User: The target is a type I restriction modification DNA specificity domain-containing protein from a Sphingobacteriaceae bacterium, possibly just one domain. How does the starting antibody Fv sit on it?

Target: MLKNKIKTHKIGNKYNQPHFFILNRGRNSGKPSPDWYSNSFVFLADSDDECWHYYYLCQALWQGKYFHQLLIGSVIEFIRIDEFAMALHHANITISQNRADYEEMVGYFKQLDEHQAKLNKQIKLIHQVRQSMVYKMLHK

Starting design: VH: QVQLVQSGAELKKPGSSVKVSCKASGYTFNDNVFNWVKQAPGQGLEWIGRINPQNDGTHYNQDFKDKATLTVDKSTNTAYMELSSLRSEDTAVYYCARNEDDSLDDWGQGTLVTVSS VL: DIQMTQSPSTLSASVGDRVTITCKASENFYSYLSWYQQKPGKAPKLLIYGTSSLETGVPSRFSGSGSGTDFTLTISSLQPDDFATYYCGQYQFVKTTFGQGTKVEVK

Co-folded model of the target and the binder:
């Protein structure tokens, strides 16, 4: 059961097993990250394969706005840990029963990620050029 | 451009510990994560772990979780790797490397750690 | 865990030769491939990221491609500066898993 693998993260805790974090407050609740948030759950995996499997599944669900239906609260929205765990569990069953379709979607996401990496390097080069030009102008 | 400068070679006895440093300069801060890589003599590359300087978040290769401890000093832009309970198989060149997205884009010059009795 | 198998382990070649190095991953699900060059006594250097994208400053004689779990690094016309060891690296989540390396040496 996934609920035994998902805990509330307390700031200062360190984890030796494979893990990732999930934002649990605000409209972006359900967003996964390798690095902690002040308001997060932690997923503690038994292996690297389990960790990245659930990390990317959680990411796909968040990108598809799947967790919006679980948001509660009138001032600051949040997700309850048990509802998050159940949703992730059910999603995993669904993709396991539809593996070919999921793998096709992942293929497109991989292409988009590779394209994004290329764009990020181009953006970095633009910033470096601007910085270099300003430096040269000011140190004539 | 981006430079990662590591501390010098270390000669250590079995059972002791060593702390290797990696000072970063000339990079933008928000997307840079420090990685550590081991290369034993005549061997290939093995990822040890990484640390995000923004929040001290760490991830370790399971083979190194009881061997390596990663820290960072934001005030000096310096990452550290401590290896504990040194043994002869810990003799290697240790690299720090920076990743932006899905590659190790910039590498330090390496630090030779030799463990001998 | 991703396992990376590189071939050949050693390759003897002459200047001007077309060199092809292959890397086979145990899986390609949410994994991203890069190629690195390492000369003796030096740190690795990134050549190719995202399977086929050249890093800034890398000569155009280097190219990368991939299909499924099979990836290749090609040097179209080997130069004296290209004698080195080459590694593939597969990034997944936060971890990079390296191939065993391919040494390209003078024939």
């Amino acid at each position: 059961m996934l609920k035994n693998k998902i805990k509330t993260h307390k700031i200062g805790n360190k984890y030796n097993q494979p893990h990732f974090f999930i934002l649990n407050r605000g409209r972006n609740s359900g967003k996964p990250s390798p690095d902690w948030y002040s308001n997060s759950f932690v997923f503690l995996a038994d292996s690297d394969d389990e960790c990245w499997h659930y990390y990317y599944l959680c990411q796909a669900l968040w990108q598809g706005k799947y967790f919006h239906q679980l948001l509660i609260g009138s001032v600051i929205e949040f997700i309850r840990i048990d509802e998050f765990a159940m949703a992730l569990h059910h999603a995993n069953i669904t993709i396991s029963q539809n593996r070919a379709d999921y793998e096709e979607m992942v293929g497109y996401f991989k292409q988009l990620d590779e394209h994004q990496a290329k764009l990020n390097k181009q953006i970095k080069l633009i910033h470096q050029v601007r910085q270099s030009m300003v430096y040269k102008m000011l140190h004539k | 451009q981006v430079q990662l400068v590591q501390s010098g070679a270390e000669l250590k006895k079995p059972g002791s510990s060593v702390k290797v440093s990696c000072k970063a300069s000339g990079y933008t801060f928000n997307d840079n994560v420090f990685n550590w890589v081991k290369q034993a003599p005549g061997q290939g590359l093995e990822w040890i772990g990484r640390i995000n300087p923004q929040n001290d978040g760490t991830h370790y290769n399971q083979d190194f979780k009881d061997k390596a401890t990663l820290t960072v000093d934001k005030s000096t832009n310096t990452a550290y790797m401590e290896l504990s309970s040194l043994r002869s198989e810990d003799t290697a060149v240790y690299y720090c490397a920076r990743n932006e997205d899905d590659s190790l884009d910039d590498w330090g010059q390496g630090t030779l750690v030799t463990v001998s009795s | 865990d991703i396992q990376m198998t590189q071939s050949p382990s050693t390759l003897s070649a002459s200047v001007g030769d077309r060199v092809t190095i292959t890397c086979k991953a145990s899986e390609n699900f949410y994994s991203y491939l890069s190629w690195y060059q390492q000369k003796p006594g030096k740190a690795p250097k990134l050549l190719i990221y995202g399977t086929s994208s050249l890093e800034t400053g890398v000569p155009s004689r280097f190219s990368g491609s991939g299909s499924g779990t099979d990836f290749t690094l090609t040097i179209s016309s080997l130069q004296p500066d290209d004698f080195a060891t080459y590694y593939c690296g597969q990034y997944q989540f936060v971890k990079t898993t390296f191939g065993q390396g391919t040494k390209v040496e003078v024939k």

Reply: Every structure and binding effect here is computed, not measured. Numbering runs sequentially along each chain, with HC for heavy and LC for light.

HC Arg50, Asn52, Asn55 and His59 hold the target loop from Pro34 to Trp36. LC Phe93 lies between that loop and the target helix bearing Trp52 and Tyr56. Other side chains from both chains follow a helical stretch of the target from Val106 to Lys124. This design is the first baseline.

User: What happens with HC G57S plus LC F29L+F93G?

Reply: HC Gly57 grazes target Asp35, LC Phe29 rests on target Tyr102 and Val106, and LC Phe93 nestles among target Phe20, Pro34, Cys51, Trp52 and Tyr55. Predicted affinity falls sharply, and no reliable pose emerges. Removing the Phe93 ring plausibly leaves a hydrophobic cavity, though no swap is isolated.

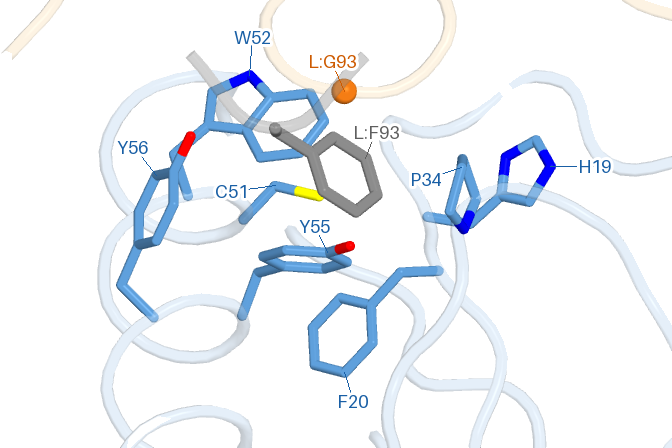
LC F93G near target Phe20, Pro34, Trp52 and Tyr55, with the old side chain gray, the new one orange and target residues blue. Each close-up shows one of several predicted models, with close polar atoms joined by dashes; only those that persist from model to model count as bonds in the text.

User: And LC Y30F alone?

Reply: Tyr30 leans on target Tyr56, Val106 and Phe109. Predicted affinity is about unchanged, so the baseline stays. Phenylalanine still meets Tyr56 and Val106, suggesting that the hydroxyl adds little here.

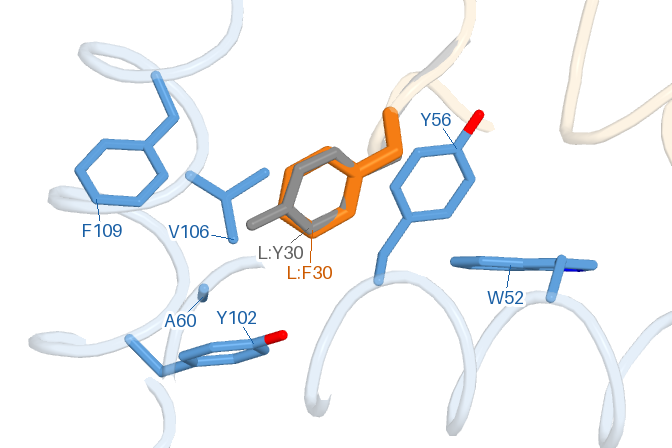
LC Y30F beside target Tyr56, Val106 and Phe109.

User: What about HC H59I with LC N28E+Y49E?

Reply: HC His59 touches target His19 and hydrogen-bonds to the Pro34 backbone. LC Asn28 skims target Lys110, while LC Tyr49 lies against target Lys118 and Lys121. The result is a large predicted loss. Without a dependable pose, one can only infer that acids near those lysines fail to make up for the lost rings.

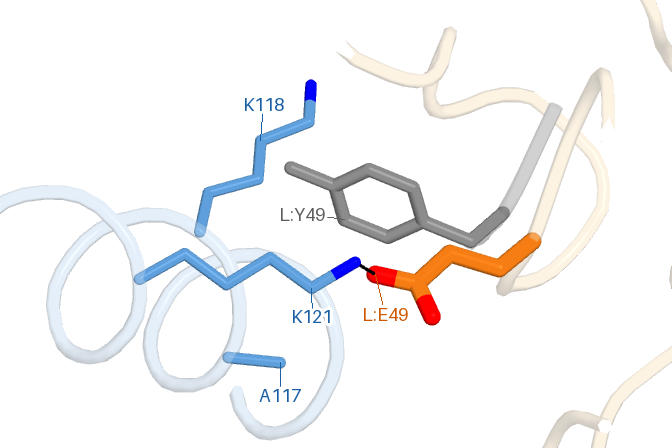
LC Y49E beside target Ala117, Lys118 and Lys121.

User: How does HC R50N with LC Y30N+Q92L fare?

Reply: HC Arg50 forms a salt bridge with target Asp35, LC Tyr30 covers the patch around target Val106, and LC Gln92 hydrogen-bonds to target Trp52. The calculation strongly disfavors this design and cannot place it with confidence. Losing the charge pair, the ring or the hydrogen bond could each contribute.

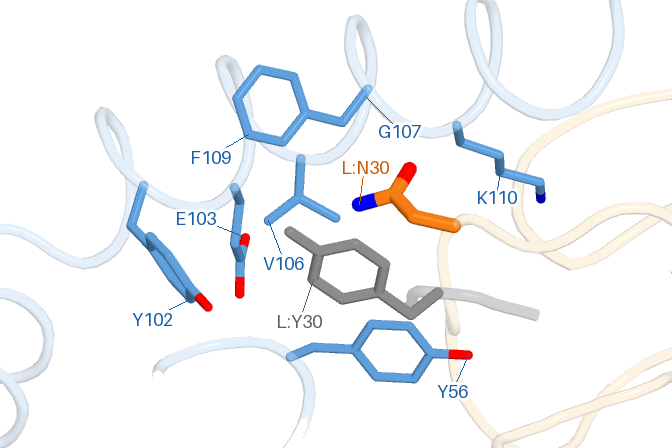
LC Y30N, laid onto the earlier design's pose, near target Tyr56, Val106 and Phe109.

User: What does LC K95R do?

Reply: Lys95 pairs with target Asp48. Predicted affinity holds about level, and the starting design remains the baseline. Arginine keeps the salt bridge, so either cation seems to serve, although some HC contacts with target Ala117, Lys121 and Lys124 drop away.

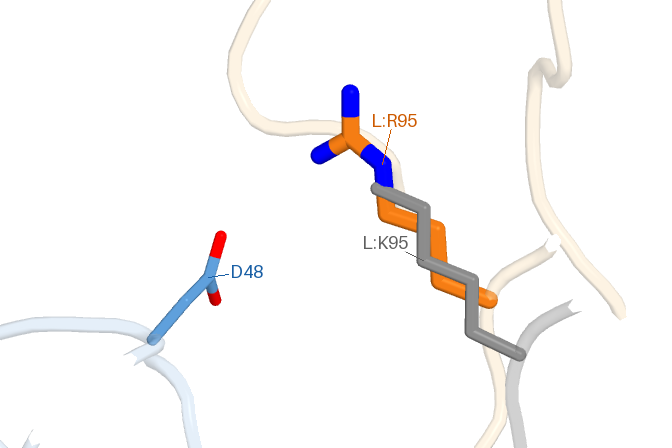
LC K95R beside target Asp48.

User: And LC F29Y+Y49M+T56I?

Reply: Phe29 meets target Tyr102 and Val106, Tyr49 meets target Lys118 and Lys121, and Thr56 brushes target Leu125. Predicted affinity falls. Tyr29 retains only Val106, Met49 and Ile56 make no lasting contact, and packing thins elsewhere. A flat ring may suit the lysines' carbon chains better than flexible methionine does.

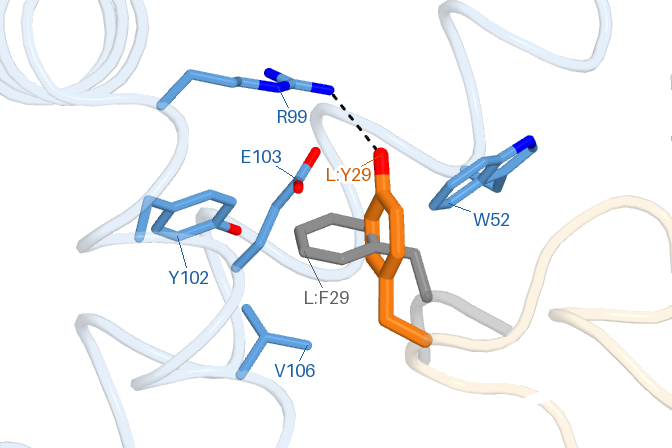
LC F29Y near target Tyr102, Glu103 and Val106.

User: What comes of HC N55Y+G57S+H59W with LC Q92H?

Reply: HC Asn55 touches target Trp36, HC Gly57 hardly reaches target Asp35, HC His59 sits on target His19 and Pro34, and LC Gln92 bonds to target Trp52. This design brings a predicted gain and becomes the baseline.

HC Tyr55 adds packing against target Asp35, and HC Ser57 hydrogen-bonds to that aspartate. HC Trp59 preserves the histidine's contacts, including the backbone bond, as both rings can offer an NH. LC His92 loses the hydrogen bond but touches both target Trp52 and Tyr56. Fuller enclosure of Asp35 may help, but the credit belongs to the set.

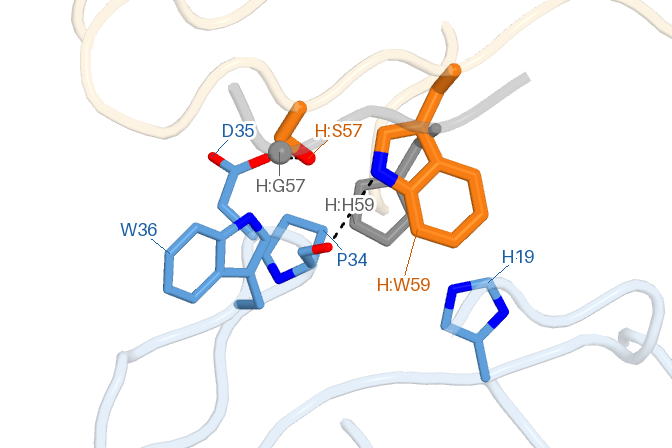
HC H59W+G57S beside target His19, Pro34, Asp35 and Trp36.

User: What about HC D105E with LC Y30L+Y49L+S53T?

Reply: HC Asp105 pairs with target Lys121. LC Tyr30 now touches target Tyr56, Val106 and Lys110 and bonds to Asp113. LC Tyr49 covers target Lys118 and Lys121, while LC Ser53 grazes the former. The design is disfavored by the calculation.

Glu105 loses the salt bridge, Leu30 gives up Tyr56 and Asp113 while reaching target Glu103, and Leu49 scarcely meets Lys121. Thr53 settles against Lys118, apparently too little compensation.

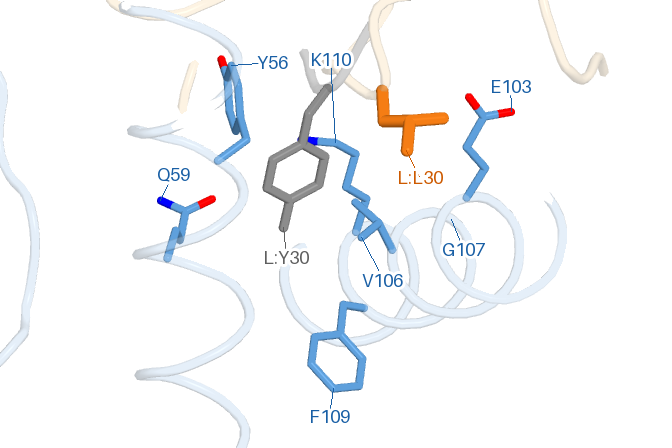
LC Y30L among target Tyr56, Glu103, Val106 and Lys110.

User: And HC Y27H+Y55I with LC Y49Q+F93R?

Reply: HC Tyr27 skims target Gln131, and HC Tyr55 covers target Asp35 and Trp36. LC Tyr49 rests on the two lysines, and LC Phe93 fills its aromatic pocket. The predicted loss is large, with no trustworthy pose. Putting a charge into that pocket is one likely cause.

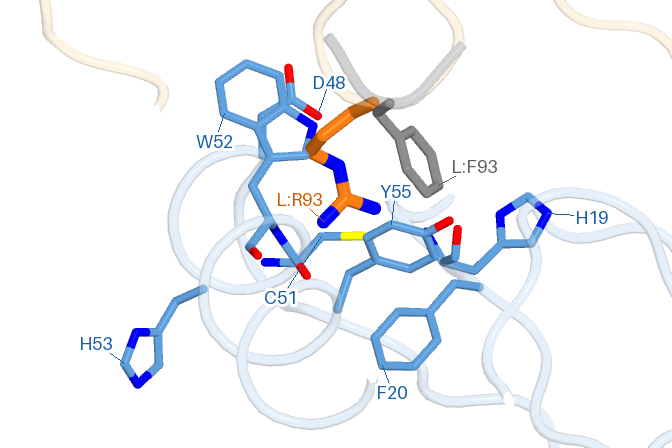
LC F93R, laid onto the earlier design's pose, near target Phe20, Trp52 and Tyr55.

User: How about LC Y30R+Y49I+T56S+F93L?

Reply: Tyr30 spans target Tyr56 to Asp113, Tyr49 lies on the lysines, Thr56 brushes target Leu125, and Phe93 occupies the pocket. Predicted affinity falls steeply.

Arg30 bonds to target Gln63 and pairs with Asp113, and Leu93 keeps the pocket contacts. However, Ile49 and Ser56 have no stable partner, and the bonds from HC Asp105 to target Lys121 and LC Tyr32 to target Asp113 disappear. Those losses may matter, but the contacts do not fully explain so large a drop.

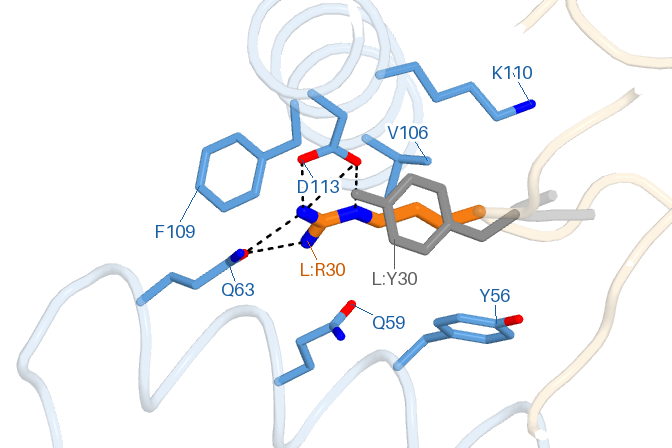
LC Y30R near target Tyr56, Gln63, Phe109 and Asp113.

User: What happens with HC Y55G+D105S and LC Y32L+Y49T?

Reply: HC Tyr55 lies over target Asp35 and Trp36, LC Tyr32 bonds to target Asp113, and HC Asp105 and LC Tyr49 share target Lys121. There is a predicted loss, so the baseline stands. Gly55 keeps only the backbone bond to Trp36, Ser105 disengages, Leu32 touches target Lys110 instead, and Thr49 hardly reaches Lys121. The smaller side chains probably surrender both packing and polar bonds.

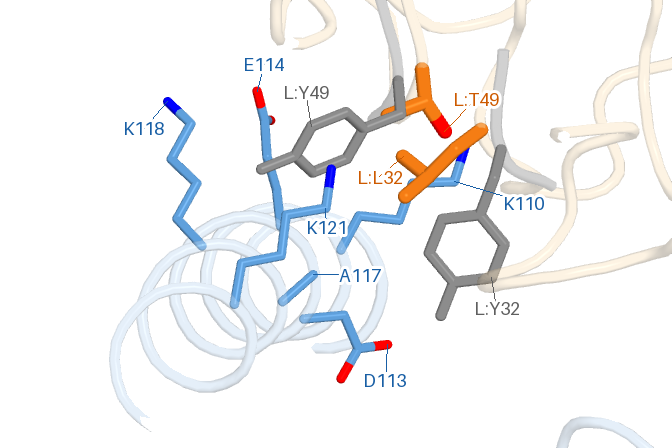
LC Y32L+Y49T along target Lys110, Asp113, Lys118 and Lys121.

User: And HC D102Y?

Reply: Asp102 has no consistent contact with the target. Predicted affinity rises, making this the baseline. The new tyrosine lies against target Asp113, and neighboring HC Asp101 regains target Ala117. This swap earns the credit alone, probably by adding surface and perhaps by removing a negative charge near Asp113.

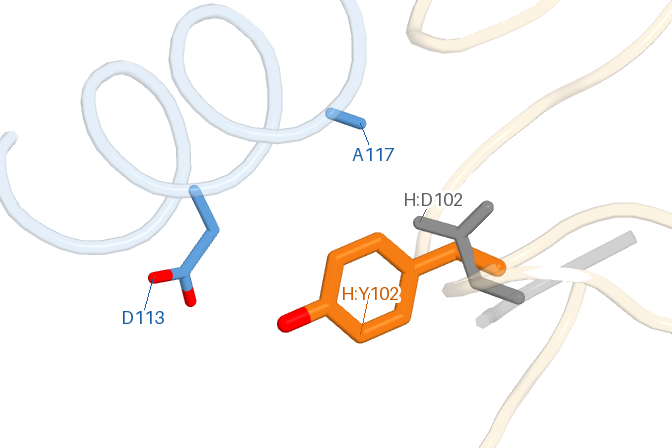
HC D102Y beside target Asp113 and Ala117.

User: What about HC N32H+N99R with LC F29K?

Reply: Neither asparagine steadily touches the target, and LC Phe29 now rests on target Tyr56. The design is favored by the calculation and carried forward as the baseline. LC Lys29 forms a salt bridge with target Glu103, while HC His32 and Arg99 find no regular partner there. The charge pair is the likeliest explanation, though indirect HC effects remain possible.

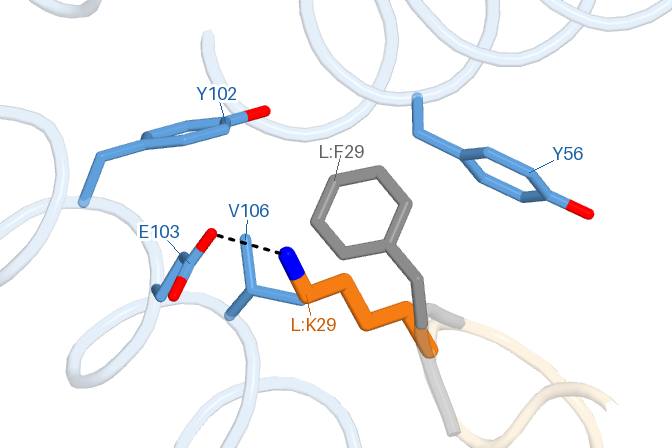
LC F29K near target Tyr56, Glu103 and Val106.

User: How does LC Y30W+S31F+G50T fare?

Reply: Tyr30 touches target Tyr56 and Val106, Ser31 has a backbone hydrogen bond with target Lys110, and Gly50 grazes target Glu114. Predicted affinity is essentially the same, leaving the baseline in place.

Trp30 spreads onto target Ala60, Phe109 and Lys110, and Thr50 meets Glu114. Phe31 loses its bond, however, and some HC contacts with the target loop vanish, so the changes may cancel.

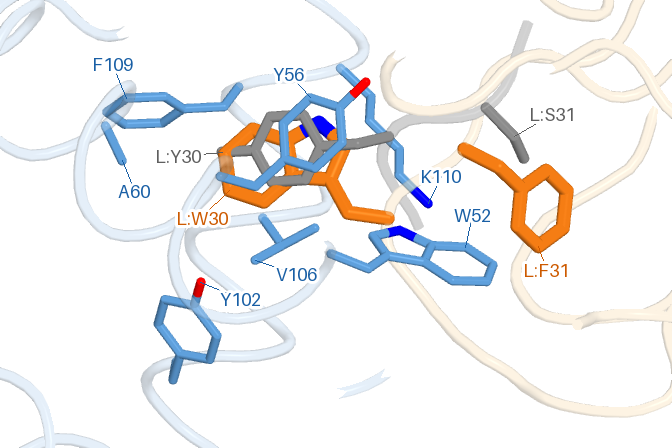
LC Y30W+S31F among target Trp52, Tyr56, Ala60, Phe109 and Lys110.

User: Which design is best overall?

Reply: The one carrying HC N32H+N55Y+G57S+H59W+N99R+D102Y and LC F29K+Q92H, with a large predicted gain over the start and a confidently modelled interface.

Final design: VH: QVQLVQSGAELKKPGSSVKVSCKASGYTFNDHVFNWVKQAPGQGLEWIGRINPQYDSTWYNQDFKDKATLTVDKSTNTAYMELSSLRSEDTAVYYCARREDYSLDDWGQGTLVTVSS VL: DIQMTQSPSTLSASVGDRVTITCKASENKYSYLSWYQQKPGKAPKLLIYGTSSLETGVPSRFSGSGSGTDFTLTISSLQPDDFATYYCGQYHFVKTTFGQGTKVEVK

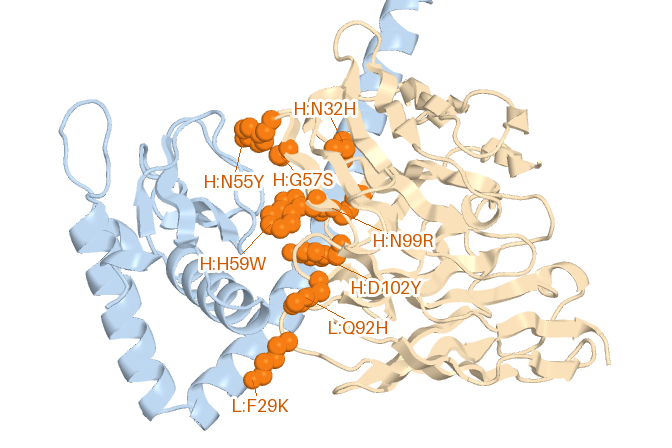
The whole final complex, with the target pale blue, the binder pale orange and side chains that differ from the start as orange spheres.

User: So what does this target want from a binder?

Reply: The predictions favor surrounding target Asp35 with a cation and hydrogen-bond donors, HC Arg50, Asn52 and Ser57, flanked by aromatic HC Tyr55 and Trp59. They favor LC Phe93 in the aromatic pocket, with LC His92 alongside, and rings along the helices at LC 30, 32 and 49 and HC 102. Complementary charges complete the fit: LC Lys29 for target Glu103, HC Asp105 and LC Glu55 for target Lys121, and HC Glu100 for target Lys124.

They disfavor designs that replace LC Phe93, LC Tyr49 or HC Asp105, or remove the ring at LC 30, where phenylalanine and tryptophan appear tolerated. Those warnings all come from combined swaps, so each position's share remains an inference.